Redesigning a nanobody against DnaJ homolog subfamily B member 9

The target, DnaJ homolog subfamily B member 9: PHTTSPLLSRKDFYKILGVAPESNEDEIKKAYRKMALKFHPDKNSDADAEDKFKEIAEAYEILTDPKKRSIYDQFGEEGEK

The starting nanobody, numbered sequentially rather than by an antibody scheme: QVQLQESGGGLVQAGGSLRLSCAASGSISGITRMGWYRQAPGKQRELVAAISSDGSLKYANSVKGRFTISRDNAANTVYLQMNSLKPEDTAVYYCNVIDLDSDDLYLMYWGQGTQVTVSS

Every structure and binding change here is a computer prediction, not a measurement.

Round 1. After Ser102Asp and Tyr106His, how well does the nanobody bind? Result: Probably less well, so the starting design remains the baseline. In the binder's CDR3 loop, Ser102 has no lasting contact, while Tyr106 lies against the target's Ala36, Leu37, His40 and Phe53 and makes a backbone hydrogen bond to its Tyr32. The variant cannot be placed reliably. The smaller histidine may fill that site poorly, though either swap could be responsible.

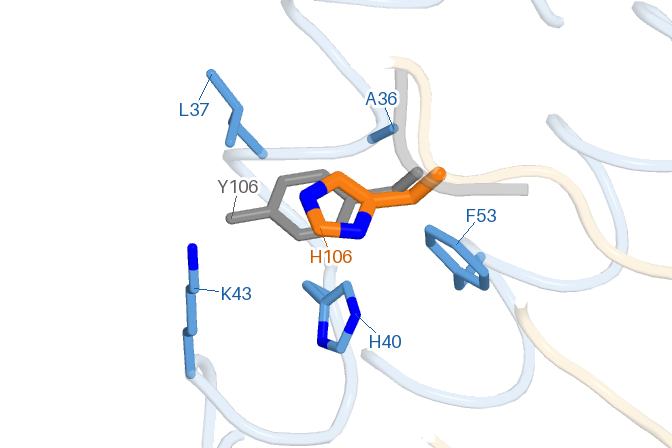
Tyr106His, with the old side chain in gray, the new one in orange, and the target's Ala36, Leu37, His40, Lys43 and Phe53 in blue. Only one of the repeated predictions is pictured each time, with dashes for its possible hydrogen bonds; some don't hold up in repeat predictions, and the text doesn't count them.

Round 2. Are Ile98Leu and Leu105Val harmful or helpful? Result: Neither, apparently; predicted binding is about the same, and the baseline stands. Both CDR3 positions stay hydrophobic. Val105 keeps leucine's contacts with the target's Lys29, Tyr32, Arg33 and Tyr60. Leu98 holds the target's His40 and Phe53 but lets go of Pro41, and binder Thr32 loses its hydrogen bond to that histidine.

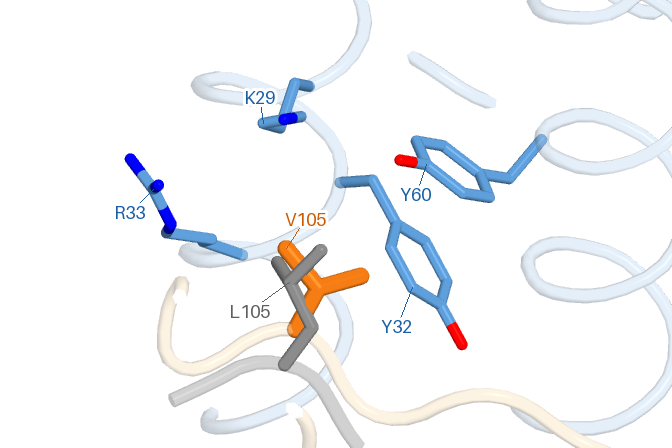
Leu105Val beside the target's Lys29, Tyr32, Arg33 and Tyr60.

Round 3. Can you tell whether Ile28Thr damages the interface? Result: It likely benefits binding, and it joins the baseline. Neither isoleucine nor threonine at this CDR1 position touches the target consistently, so the contacts do not explain the gain.

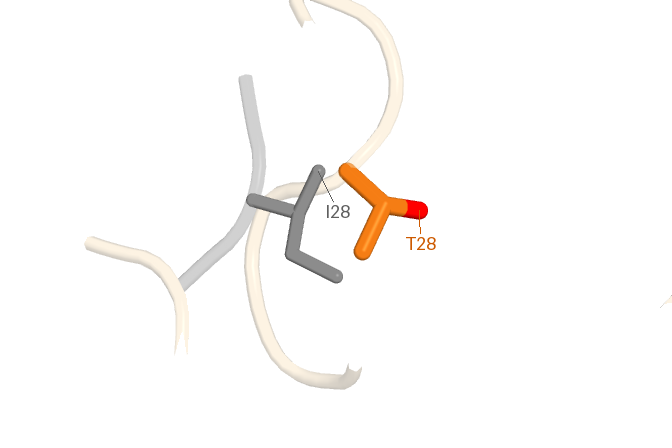
Ile28Thr, with no target residue close enough to draw.

Round 4. Does Leu107Ile sacrifice binding strength? Result: Yes, predicted strength falls, and the swap is dropped. In CDR3, Leu107 only grazes the target's Tyr32 and Tyr60, while isoleucine settles against Tyr60. However, binder Arg33 loses its salt bridge to target Asp42, and binder Tyr106 leaves target Lys43. The cost may lie in those indirect shifts.

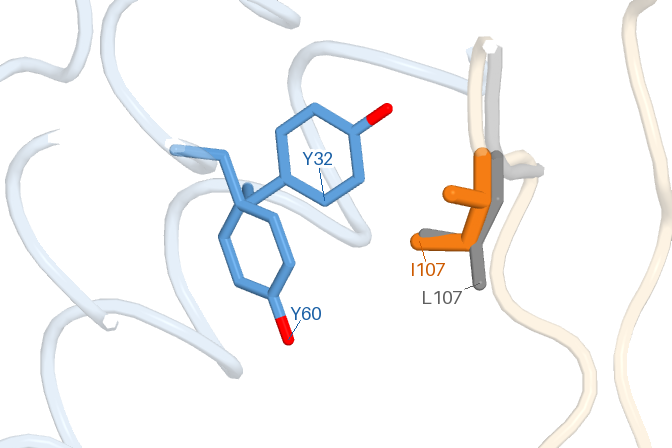
Leu107Ile next to the target's Tyr32 and Tyr60.

Round 5. After Tyr106Phe, how well does the nanobody bind? Result: Probably less well, so tyrosine stays. It sits among the target's Leu37, His40, Lys43 and Phe53, with a backbone hydrogen bond to target Tyr32. Phenylalanine lacks only the hydroxyl, yet the binding position becomes uncertain. A polar tip may suit this partly polar site, although no specific hydrogen bond from it is seen.

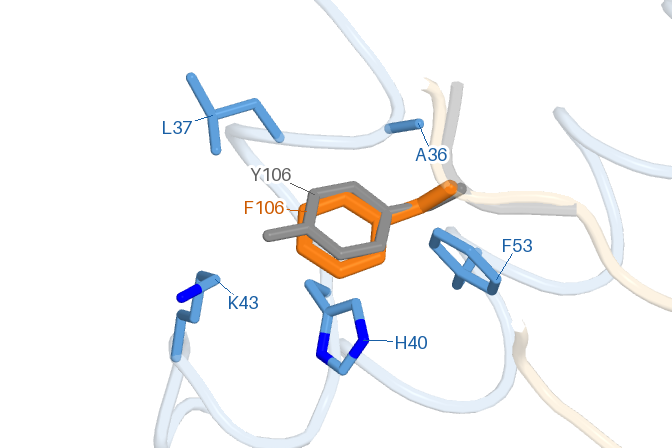
Tyr106Phe among the target's Ala36, Leu37, His40, Lys43 and Phe53.

Round 6. Is Ser52Glu harmful or helpful? Result: Very harmful, apparently, and the baseline is unchanged. Ser52, in the binder's CDR2, hydrogen bonds to target Asp42. With glutamate, no convincing complex emerges, plausibly because its negative charge is repelled by the target's Asp42 and nearby Glu50.

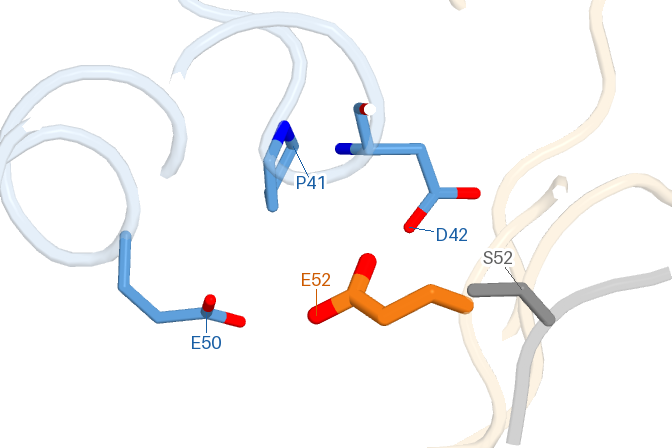
Ser52Glu, laid onto the earlier design's pose, near the target's Pro41, Asp42 and Glu50.

Round 7. Can you tell whether Leu105Asp damages the interface? Result: Yes, binding likely suffers badly, so leucine stays. It rests against the target's Lys29 and Arg33, whereas the aspartate variant finds no dependable fit. Those positive residues might seem to invite an acid, but lysine and arginine also have long hydrocarbon stems, which probably favor a greasy partner here.

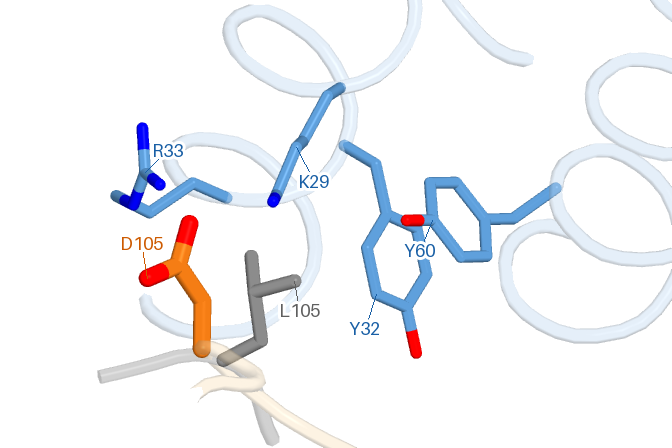
Leu105Asp, laid onto the earlier design's pose, with the target's Lys29, Tyr32, Arg33 and Tyr60.

Round 8. Do Asp101Asn and Asp104Gly sacrifice binding strength? Result: No, predicted strength improves, and both enter the baseline. Position 101 makes no stable contact before or after. Asp104 just brushes target Arg33, while Gly104 forms a backbone hydrogen bond with it. Glycine's flexibility may let CDR3 approach more closely, but the pair also removes two negative charges, and neither swap can claim the credit alone.

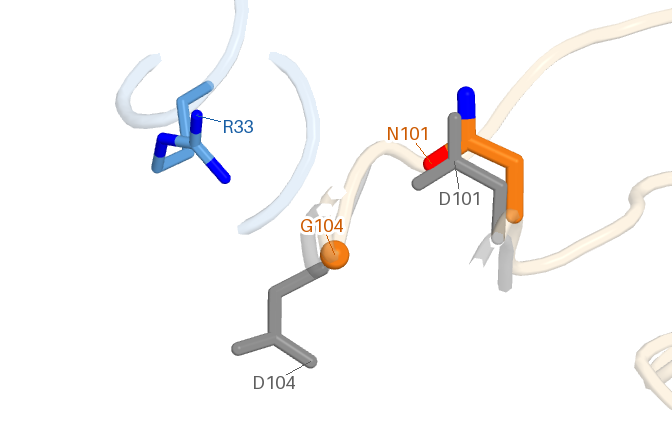
Asp104Gly and Asp101Asn, with the target's Arg33.

Round 9. After Asp99Gly, how well does the nanobody bind? Result: Probably better, and the swap is carried forward. This CDR3 position has no persistent target contact either way. Elsewhere, binder Ser53 gains backbone and side-chain hydrogen bonds to target Asp42, while binder Tyr37 loses one to target Glu50. A more flexible loop may let the nanobody seat itself differently.

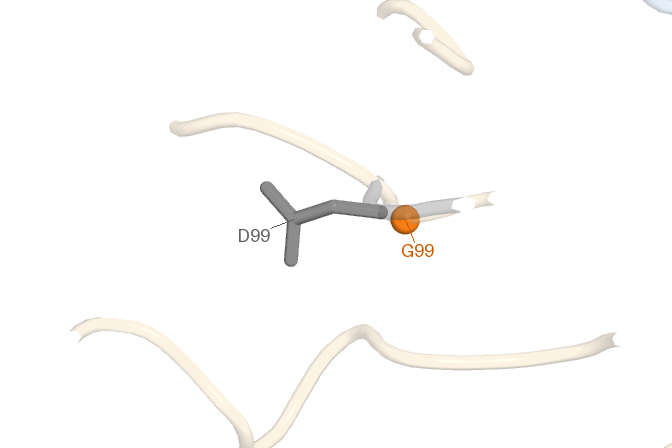
Asp99Gly, with no target residue near enough to show.

Round 10. Are Arg33Pro and Ile98Leu harmful or helpful? Result: Harmful, apparently, so neither is kept. The binder's Arg33, in CDR1, trades its salt bridge with target Glu50 for proline's contacts with the target's His40, Pro41 and Asp42. Leu98 retains isoleucine's partners. Binder Lys58 picks up a bridge to target Glu50, but binder Thr32 loses its bond to target His40. Since round 2 tolerates Leu98, proline is the likelier cause, though it is not tested alone.

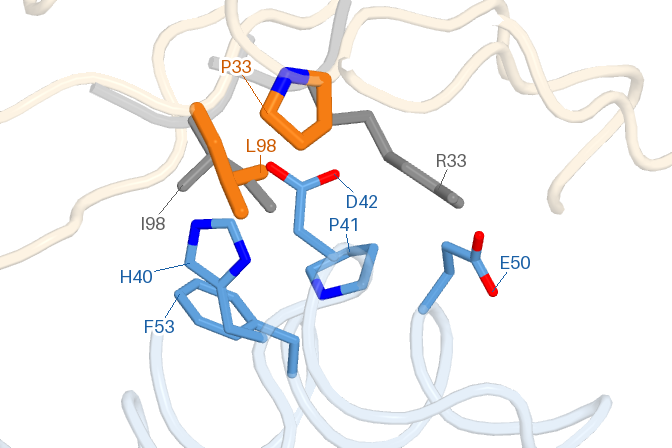
Ile98Leu and Arg33Pro with the target's His40, Pro41, Asp42, Glu50 and Phe53.

Round 11. Can you tell whether Ile98Ala damages the interface? Result: Yes, binding likely suffers severely, and the baseline stands. Ile98 nestles against the target's His40, Pro41 and Phe53, and with alanine the complex cannot be modelled confidently. A lone methyl group is probably too small to cover those rings.

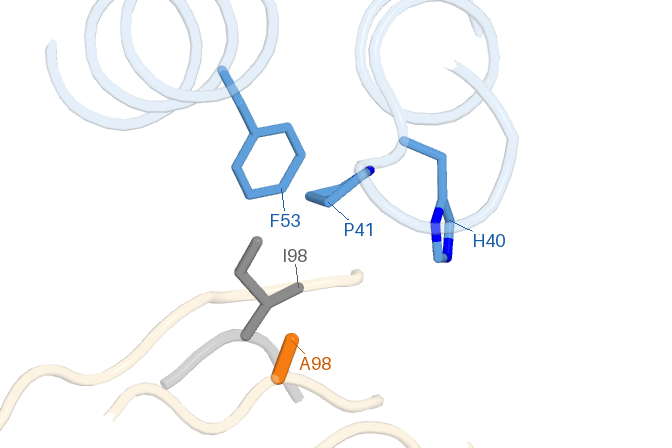
Ile98Ala facing the target's His40, Pro41 and Phe53.

Round 12. Does Ser53Ile sacrifice binding strength? Result: Yes, predicted strength declines, so serine stays in CDR2. It bonds to target Asp42 through both backbone and side chain, whereas isoleucine has no hydroxyl to offer and loses contact altogether. Binder Tyr37 regains its bond to target Glu50, evidently too little to compensate, and binder Arg45 slips off target Lys54.

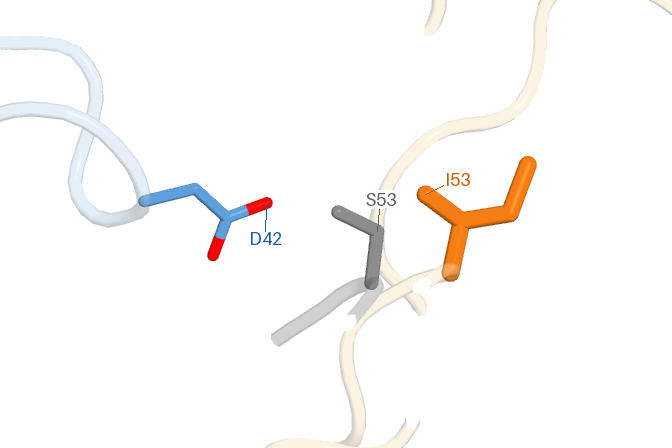
Ser53Ile near the target's Asp42.

Round 13. After Gly104Leu and Leu105Phe, how well does the nanobody bind? Result: Probably less well, and both are set aside. Phe105 adds target Tyr32 to leucine's contacts with Lys29, Arg33 and Tyr60. But position 104 loses its backbone hydrogen bond to target Arg33, and binder Asp103 loses its salt bridge to target Lys29. The added bulk, from either swap, may distort the loop.

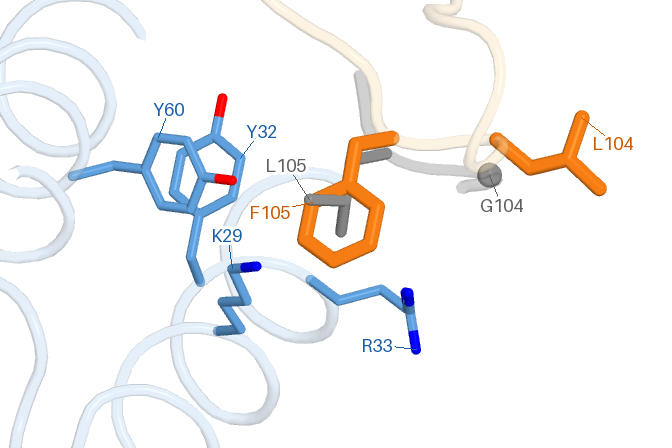
Leu105Phe and Gly104Leu beside the target's Lys29, Tyr32, Arg33 and Tyr60.

Round 14. Are Tyr106Ser and Leu107Trp harmful or helpful? Result: Very harmful, apparently, so the baseline holds. Tyr106 covers the target's Leu37, His40 and Phe53, and Leu107 leans on its Tyr32 and Tyr60. The variant has no trustworthy binding position. Serine probably leaves a gap and tryptophan may crowd the tyrosines, but their effects cannot be separated.

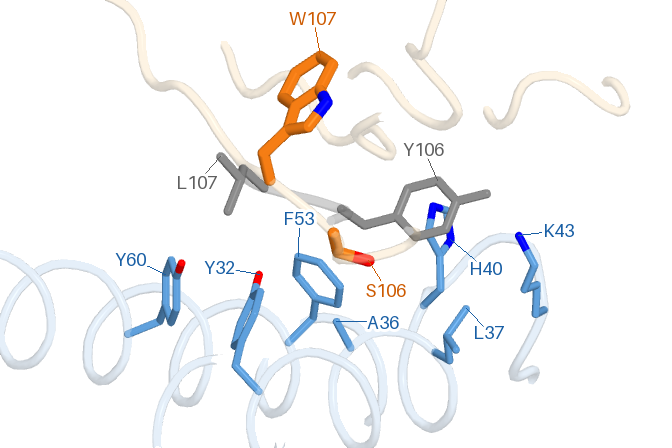
Tyr106Ser and Leu107Trp, laid onto the earlier design's pose, with target residues including Tyr32, Leu37, His40, Phe53 and Tyr60.

Round 15. Can you tell whether Ser52His and Leu107Ile damage the interface? Result: They likely benefit binding, and both join the baseline. Ser52 by now scarcely reaches target Asp42, while histidine lies against target Pro41 without glutamate's negative charge. Ile107 keeps leucine's contacts with the target's Tyr32 and Tyr60. Binder Tyr37 and Lys58 gain hydrogen bonds to target Glu50 and the backbone of target Ala47, respectively. Leu107Ile alone is unfavorable in round 4, which hints at histidine's contribution, but the baseline has changed since then.

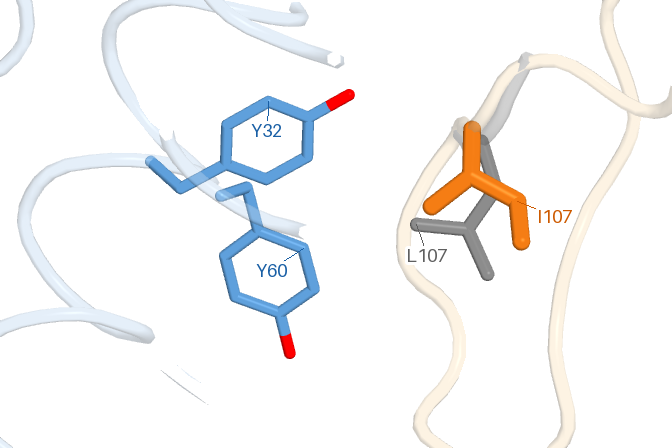
Leu107Ile against the target's Tyr32 and Tyr60.

Round 16. Do Ser53Gln and Ile98Thr sacrifice binding strength? Result: Yes, predicted strength drops sharply, and neither is kept. The variant cannot be placed with confidence. Glutamine may be too long to reproduce serine's bonds to target Asp42, and threonine too small and polar for the target's His40, Pro41 and Phe53. Either could account for the loss.

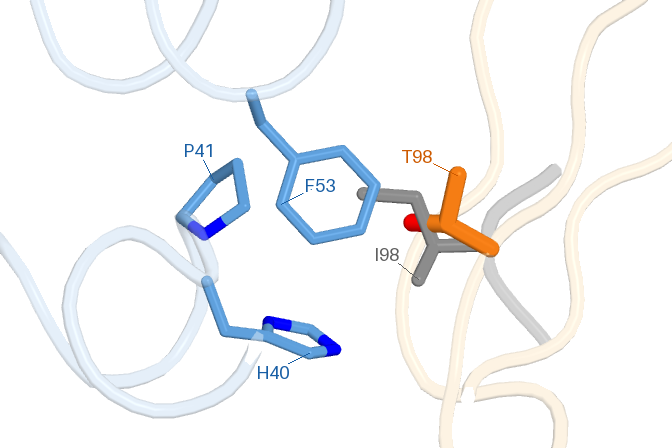
Ile98Thr, laid onto the earlier design's pose, by the target's His40, Pro41 and Phe53.

Round 17. After Arg33Glu and Leu105Arg, how well does the nanobody bind? Result: Probably far less well, so the baseline stands. No reliable arrangement emerges, and both swaps plausibly bring like charges together. Binder Glu33 would face target Glu50, the arginine's former salt bridge partner, while binder Arg105 would replace leucine beside the target's Lys29 and Arg33.

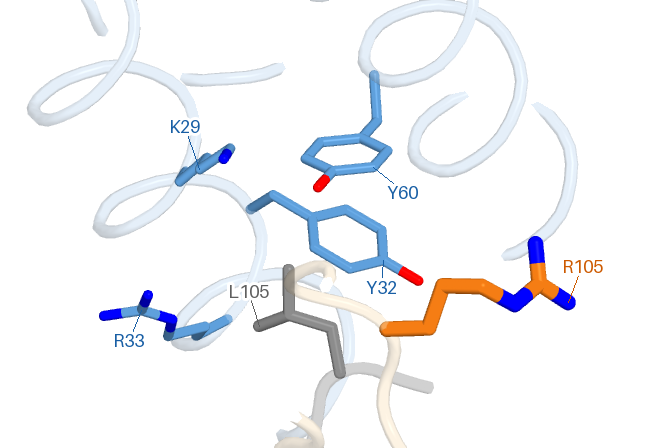
Leu105Arg among the target's Lys29, Tyr32, Arg33 and Tyr60.

Round 18. Is Leu105Glu harmful or helpful? Result: Very harmful, apparently, and leucine stays. Its fit against the target's Lys29, Tyr32, Arg33 and Tyr60 gives way to an uncertain complex. Glutamate reaches farther than aspartate yet also does badly, suggesting that this spot needs hydrophobic contact more than an opposite charge.

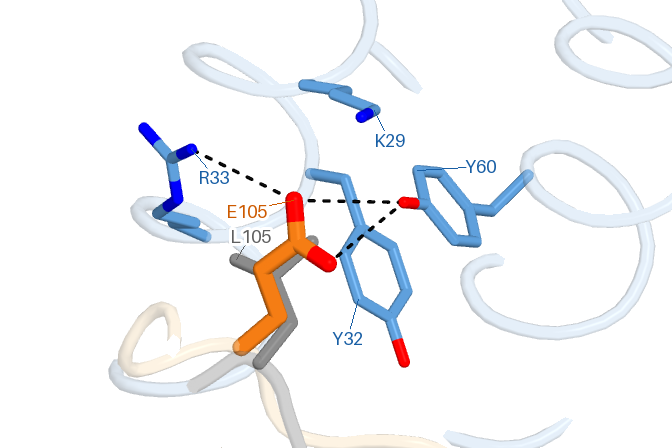
Leu105Glu with the target's Lys29, Tyr32, Arg33 and Tyr60.

The best design is the baseline from round 15, carrying Ile28Thr, Ser52His, Asp99Gly, Asp101Asn, Asp104Gly and Leu107Ile. Its interface is modelled with confidence, and it is predicted to bind far better than the starting nanobody.

Its sequence: QVQLQESGGGLVQAGGSLRLSCAASGSTSGITRMGWYRQAPGKQRELVAAIHSDGSLKYANSVKGRFTISRDNAANTVYLQMNSLKPEDTAVYYCNVIGLNSDGLYIMYWGQGTQVTVSS

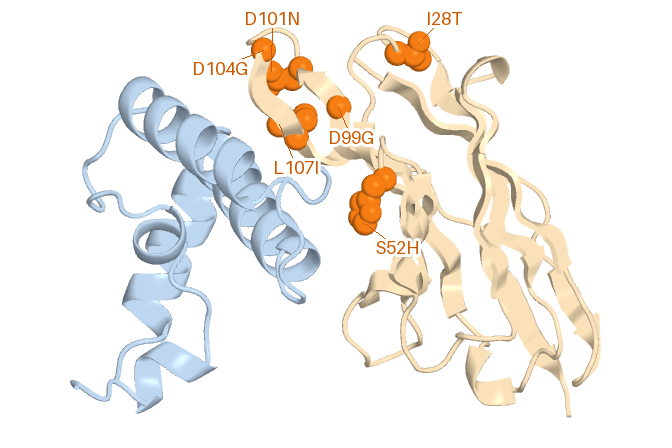
The whole final complex, with the target in pale blue, the binder in pale orange and the changed side chains as orange spheres.

So what does this target want? The predictions favor a hydrophobic CDR3 core. That means a sizeable aliphatic residue at binder position 98 for the target's His40, Pro41 and Phe53, another at 105 for its Lys29, Tyr32, Arg33 and Tyr60, and tyrosine at 106. Isoleucine or leucine at 107 meets the two target tyrosines, with the choice apparently depending on context. Binder Met108 and framework Trp110, never varied, cover the target helix around Lys54.

Around that core, the predictions favor positive or hydrogen-bonding partners for the target's acids: binder Arg33 and Tyr37 for Glu50, and binder Ser53 for Asp42, with binder His52 against the neighboring Pro41. They also favor glycine at binder position 99 and, as a pair, Asn101 and Gly104. The things to avoid are charge at 105, acids facing the target's Asp42 or Glu50, small side chains at 98, and any of the tested replacements for Ser53 or Tyr106.